# Side-chain changes in a minibinder for a TonB C-terminal domain

The target was a TonB C-terminal domain-containing protein from a Planctomycetaceae bacterium.

Target sequence: MKKVKKQKPGKLTAGIQTRLLQKVQVKYSMDQMPPGVCRYQIDAYVIPPAGASGIPMATIFVLENAITRNPVKDSQMVLNQATGMYSASGFGAPPQSRAKIWGEVTVTWLIPQTEKATSVIQTVP

Starting binder sequence: MTKEEIEEIIAEARYLIDYARKMIKELKKNGSDESKKKVRIFRIDLAFDIYVLRYFLEELKKQ

This is the structural model for those sequences.
Amino acid sequence: MKKVKKQKPGKLTAGIQTRLLQKVQVKYSMDQMPPGVCRYQIDAYVIPPAGASGIPMATIFVLENAITRNPVKDSQMVLNQATGMYSASGFGAPPQSRAKIWGEVTVTWLIPQTEKATSVIQTVP
Amino acid sequence: MTKEEIEEIIAEARYLIDYARKMIKELKKNGSDESKKKVRIFRIDLAFDIYVLRYFLEELKKQ
């Protein structure tokens, strides 16, 4: 068994976040949307550690006029098999001129743990 | 837009409507001012999602 439970949790978590959440990208478009609607999309490469499970969650922030809104908020991302990236999207108002837009992707990994115990070996007469 | 593209947006809007409704329901269990503010935000999201859904259901009829 890989002895994951003996590792310092903070060390593993820090390494995972640095390497395993790459190229977080936010896009937005009014193309083919109803009037006054913008579609926002966030994409990320997410690579789980060996044996880990977890669901990436995403939020998009739009800061305009000192107010922040979230066209994507704490949304479960879905793996796009064609691109190999996790994605989430949402609808909202188009961004105003000079708005600042960014995204965050968060995942909490659950890593399998195995325990084993063995009896004394017995020899049959 | 192709029929398939319209159907994808309809599915996306339906998912987001369901998500916003669930979030509002959960946040209403917590009566804090912060949760009430979040409820108002999700209601704005819900209005956008419903508008998109209705718009593209009508577009689908044109296919």
């Amino acid at each position: 068994m890989k002895k994951v439970k003996k590792q310092k949790p903070g060390k593993l978590t820090a390494g995972i976040q640095t390497r395993l959440l790459q190229k977080v990208q936010v896009k937005y478009s009014m193309d083919q949307m109803p009037p006054g609607v913008c579609r926002y999309q966030i994409d990320a490469y997410v690579i789980p550690p060996a044996g880990a499970s977890g669901i990436p969650m995403a939020t998009i922030f739009v800061l305009e006029n000192a107010i922040t809104r979230n066209p994507v908020k704490d949304s479960q991302m879905v793996l796009n098999q064609a691109t190999g990236m996790y994605s989430a999207s949402g609808f909202g108002a188009p961004p105003q001129s000079r708005a600042k837009i960014w995204g965050e992707v968060t995942v909490t990994w659950l890593i399998p743990q195995t325990e084993k115990a063995t009896s004394v070996i017995q020899t049959v007469p | 837009m192709t029929k398939e593209e319209i159907e994808e947006i309809i599915a996306e809007a339906r998912y987001l409507i369901d998500y916003a409704r669930k979030m509002i329901k959960e946040l209403k269990k917590n009566g804090s001012d912060e949760s009430k503010k979040k409820v108002r935000i999700f209601r704005i999201d819900l209005a956008f999602d419903i508008y998109v859904l209705r718009y593209f259901l009508e577009e689908l009829k044109k296919q």

All structures and binding outcomes were computed, and none was measured in the laboratory.

## 1. A13K and F56V

The first candidate combined A13K in the binder's helix 1 with F56V in helix 2. A13 had grazed target F91, while F56 lay against target M33 and P34. Here the mutations sharply lowered predicted binding. No reliable complex emerged, so the new contacts were unknown. Lysine may have crowded F91, or valine may have been too short to cover M33 and P34.

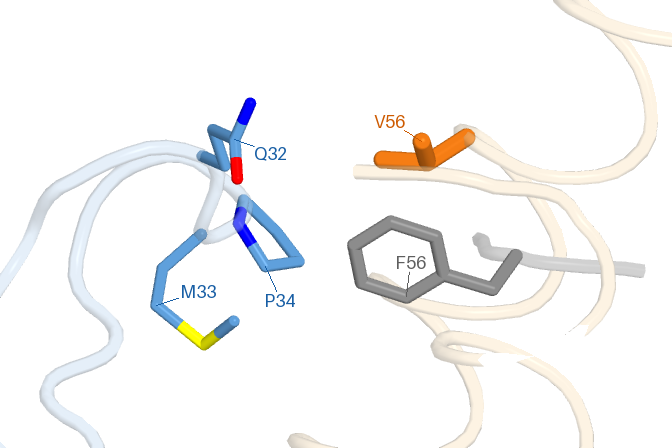
F56V near target Q32, M33 and P34, with the variant laid onto the earlier pose (old side chain gray, new orange, target blue). Dashes in these pictures mark polar contacts in a single prediction; some don't hold up in repeat predictions, and the text doesn't count them.

## 2. E12K and F56W

E12K accompanied F56W. Binder E12, in helix 1, had formed a salt bridge with target R39, hydrogen-bonded to S89 and packed against R39 and F91. Computed against the working design, the outcome was strongly negative for binding. The binder's placement was uncertain. A positive charge facing arginine was a plausible cause, although the bulkier tryptophan could also have contributed.

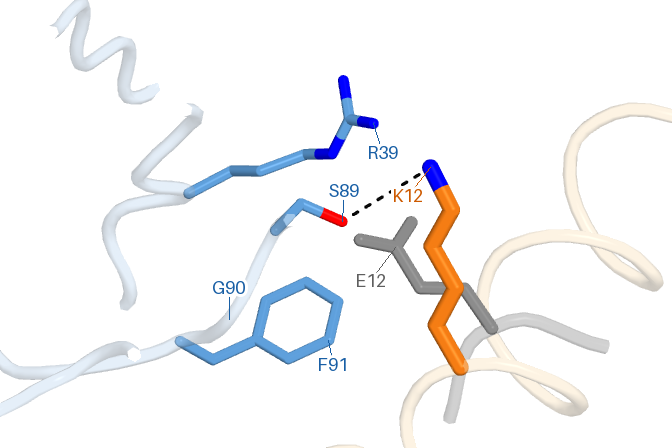
E12K with target R39, S89, G90 and F91.

## 3. L16A and F56L

L16A shortened a helix 1 residue that rested on target G90 and F91, and F56L replaced the ring beside M33 and P34. This candidate's predicted binding was much weaker than the working design's. Its binding geometry remained unresolved, but both mutations removed nonpolar surface, which probably left the target less well covered.

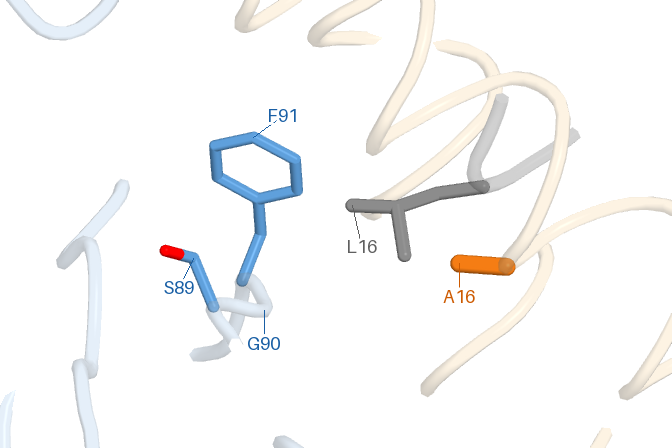
L16A with target S89, G90 and F91.

## 4. I9L and I41M

I9L altered a helix 1 residue that only brushed target M33 and F91, and I41M a helix 2 residue with no persistent target contact. Here the pair raised predicted binding, and the candidate became the working design. L9 settled against target M33, M41 reached target N70 and K73, and binder Y55 gained contact with P35. Side chains without isoleucine's branch near the backbone may have reached the target more easily, though neither mutation was assessed alone.

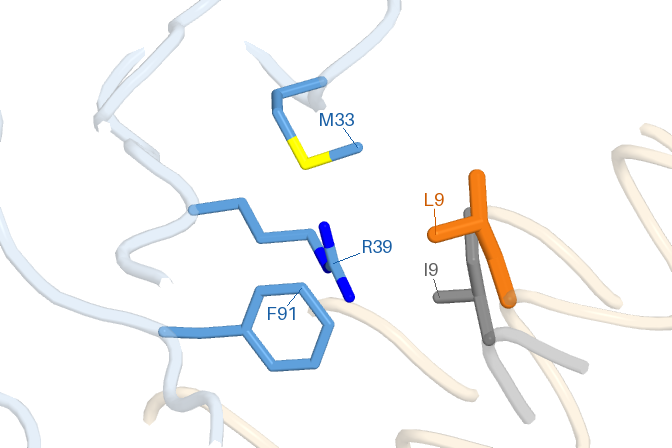
I9L with target M33, R39 and F91.

## 5. E12R and V52I

E12R replaced the acidic partner of target R39, while V52I enlarged a helix 2 residue seated on target V37 and F91. Compared with the working design, the computed effect on binding was strongly unfavorable. No dependable pose was obtained. Like lysine, arginine would be expected to repel R39, and isoleucine may also have overfilled a snug site.

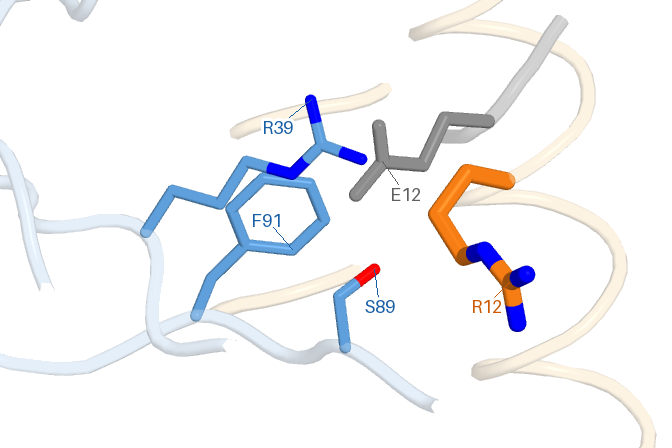
E12R with target R39, S89 and F91.

## 6. F48G and F56Y

F48G removed a helix 2 ring spanning target V37, F91, G92 and A93, and F56Y added a hydroxyl to the ring beside M33 and P34. Binding of this candidate was predicted to be far weaker than that of the working design. G48 made no lasting contact. Y56 kept target P34 and hydrogen-bonded to the Q32 backbone, but lost M33. The new bond apparently could not offset the lost packing, and glycine may have loosened the helix.

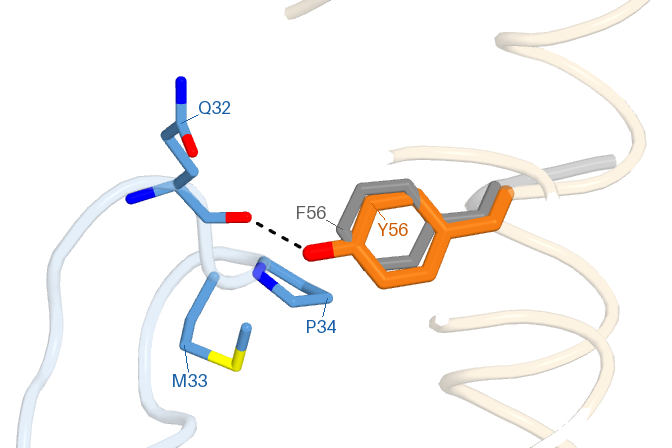
F56Y with target Q32, M33 and P34.

## 7. M1Y and F48L

M1Y changed the binder's N-terminal loop residue, which lay on target Q32, and F48L changed the ring over V37 and F91–A93. Here the mutations greatly reduced predicted binding. The complex could not be modelled with confidence. Leucine preserved nonpolar character, so its shape, or the terminal tyrosine, may have been at fault.

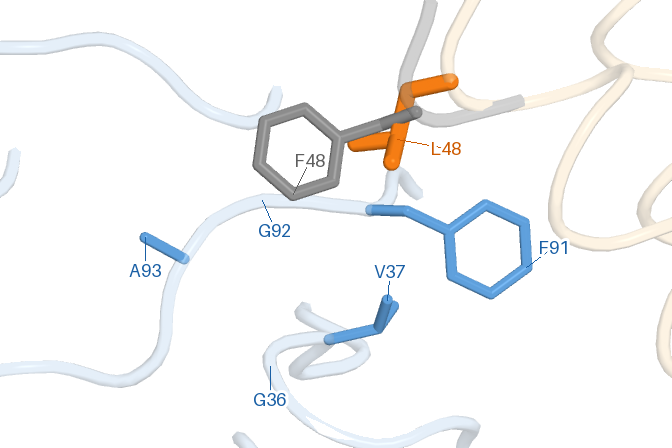
F48L with target G36, V37, F91, G92 and A93.

## 8. L9Y and Y55W

L9Y enlarged the residue against target M33, and Y55W the helix 2 residue against target P34 and P35. Computed against the working design, the outcome was positive for binding, and both mutations were carried forward. Y9 and W55 kept the same partners, so contact identities did not explain the gain. Aromatic faces pack well against methionine and proline, and broader coverage may have helped.

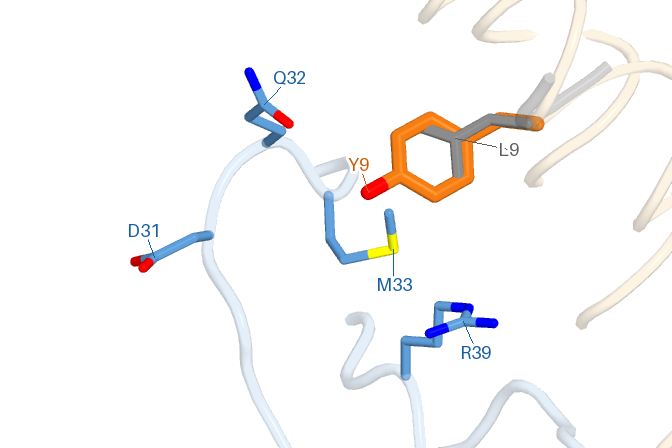
L9Y with target D31, Q32, M33 and R39.

## 9. D45N and F48I

Both D45N and F48I lay in helix 2. D45 had formed a salt bridge with target K73, and F48 had covered V37 and F91–A93. This candidate's predicted binding was stronger than that of the working design, which it replaced.

N45 gave up the salt bridge for a hydrogen bond to the target N70 backbone, while I48 touched only F91 and G92. Asparagine can donate a hydrogen bond, as aspartate normally cannot, and this may have outweighed the lost contacts. Isoleucine may also have fitted differently from leucine, but the two contributions could not be separated.

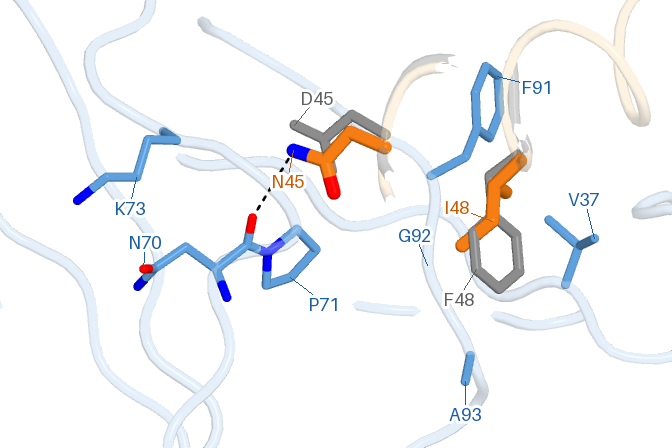
F48I and D45N with target V37, N70, P71, K73, F91, G92 and A93.

## 10. E12G and I48K

E12G removed the side chain engaging target R39, S89 and F91, and I48K placed a charge where isoleucine met F91 and G92. Here the pair lowered predicted binding substantially. G12 lost all stable contact, whereas K48 still lay on F91 and G92. The missing polar bonds and a charge beside a nonpolar surface were both likely costs.

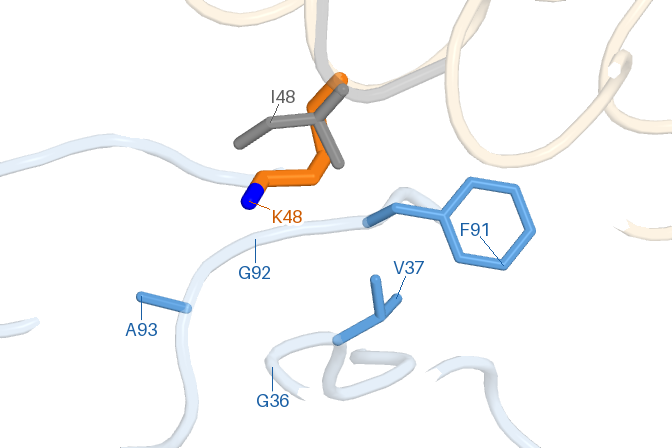
I48K with target G36, V37, F91, G92 and A93.

## 11. L16F and Y51F

L16F enlarged a residue that by then rested on target S89 and F91. Y51F removed the hydroxyl from a helix 2 residue that packed on target P34 and V37 and hydrogen-bonded to the P35 backbone. Relative to the working design, the computed outcome was strongly negative for binding.

F51 kept its packing but lost the bond, and F16 left F91 to lie against target K73, S75 and S89. Binder Y9 moved from M33 to F91, M1 lost Q32, and E12 no longer packed on R39. Although binder I48 gained A93 and V52 gained P34, the rearrangement suggested a poorer overall fit.

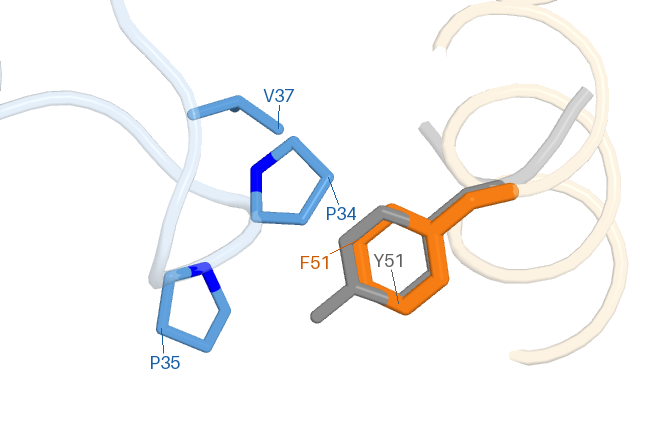
Y51F with target P34, P35 and V37.

## 12. E12M and W55M

E12M and W55M put methionine in place of the glutamate bonded to target R39 and S89 and the ring on P34 and P35. This candidate was predicted to bind more weakly than the working design. M12 packed against target R39, S89 and F91 without polar bonds, and M55 retained only P34. Methionine seemed able to occupy both sites without replacing either the charge or the broad ring.

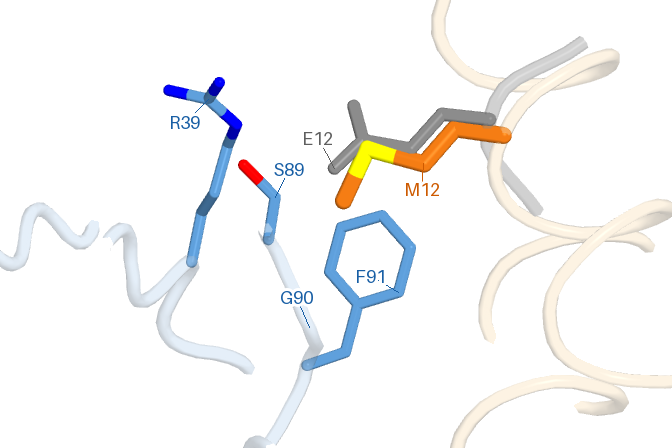
E12M with target R39, S89, G90 and F91.

## 13. Y15N and W55I

Y15N changed a helix 1 residue that skimmed target Q76, and W55I replaced the ring on the two prolines. Here predicted binding fell steeply. N15 had no consistent contact, and I55 touched only target P34. Packing was also lost between binder E12 and target R39, and between binder Y51 and target P34. As with methionine, losing the ring at position 55 probably mattered, though Y15N may have shared the cost.

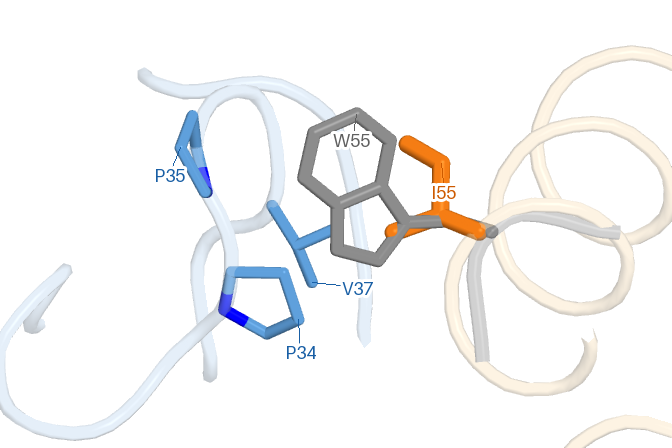
W55I with target P34, P35 and V37, the old binder laid onto the new pose.

## 14. M1L and F56A

M1L altered the residue on target Q32, and F56A truncated the ring on M33 and P34. Computed against the working design, the result was heavily unfavorable for binding. L1 kept Q32, but A56 fell out of steady contact. Binder W55 gained target M33 while losing P35, and binder E5 formed a hydrogen bond to Q32. These adjustments apparently failed to replace the phenylalanine.

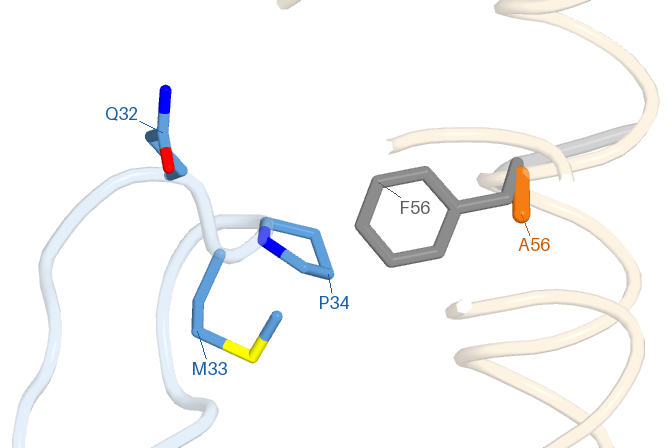
F56A with target Q32, M33 and P34.

## 15. E5Y and K38N

E5Y changed a helix 1 residue that lightly touched target Q32, and K38N a helix 2 residue lying against target K73. This candidate's predicted binding was about equal to that of the working design, which was retained. Y5 packed on Q32, N38 hydrogen-bonded to K73, and binder V52 gained P34. These contacts may have added little because flexible polar side chains are already well satisfied by water.

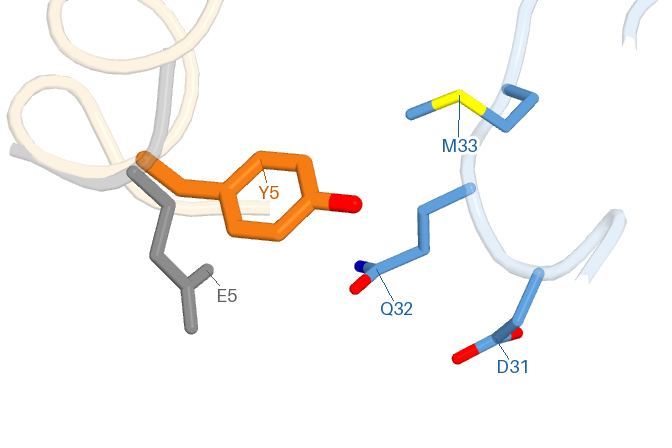
E5Y with target D31, Q32 and M33.

## 16. E5M and L16S

E5M replaced the residue near target Q32, and L16S the leucine on S89 and F91. Here the mutations lowered predicted binding. M5 found no steady partner, S16 only grazed target K73, and the binder shifted. Binder M41 gained target P71, V72 and D74, while packing of M1 on Q32, Y9 on M33 and E12 on R39 disappeared. Together with the alanine and phenylalanine candidates, this suggested that leucine's size helped seat helix 1.

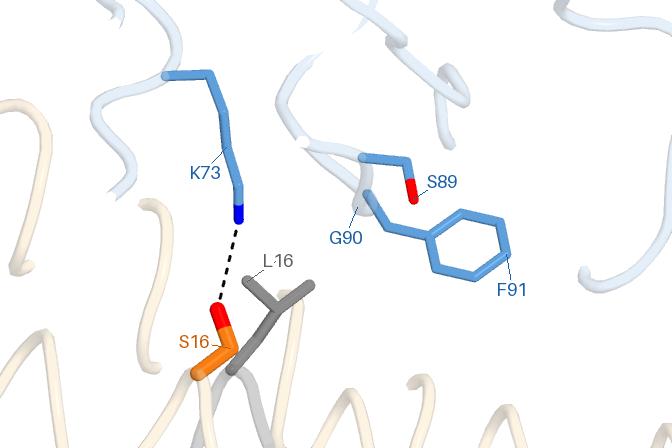
L16S with target K73, S89, G90 and F91.

## The final design and the target's preferences

Candidate 9 was the best overall, carrying I9Y, I41M, D45N, F48I and Y55W relative to the start. Its predicted binding was far stronger than the starting design's, and its interface was modelled with confidence.

Final binder sequence: MTKEEIEEYIAEARYLIDYARKMIKELKKNGSDESKKKVRMFRINLAIDIYVLRWFLEELKKQ

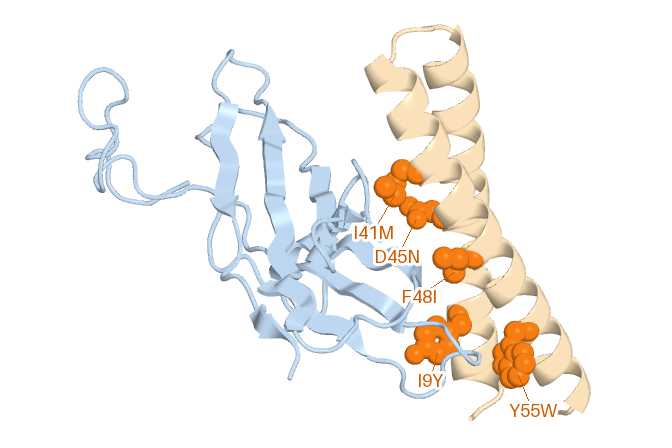
The final complex, with the target pale blue, the binder pale orange and side chains differing from the start as orange spheres.

Because mutations always came in pairs, preferences at single positions remained inferences. Against the target's M33–P35 loop, the predictions favored aromatic binder residues: tyrosine at 9, tryptophan at 55, phenylalanine at 56, and tyrosine at 51 with its backbone hydrogen bond. Around target F91, they favored medium-sized nonpolar residues, namely L16, I48 and V52, with glutamate at 12 to engage target R39 and S89. Along the target's R69–S75 stretch, they favored binder M41 for packing and N45 for a backbone hydrogen bond, beside the unchanged Y19 and F42.

The predictions disfavored candidates with a basic or uncharged residue at binder position 12, glycine, lysine or leucine at 48, or a nonaromatic residue at 55. Every candidate that replaced L16 or F56 also fared worse, even with another aromatic at 56. Extra contacts alone did not ensure better predicted binding, particularly when packing on target M33 and R39 was lost.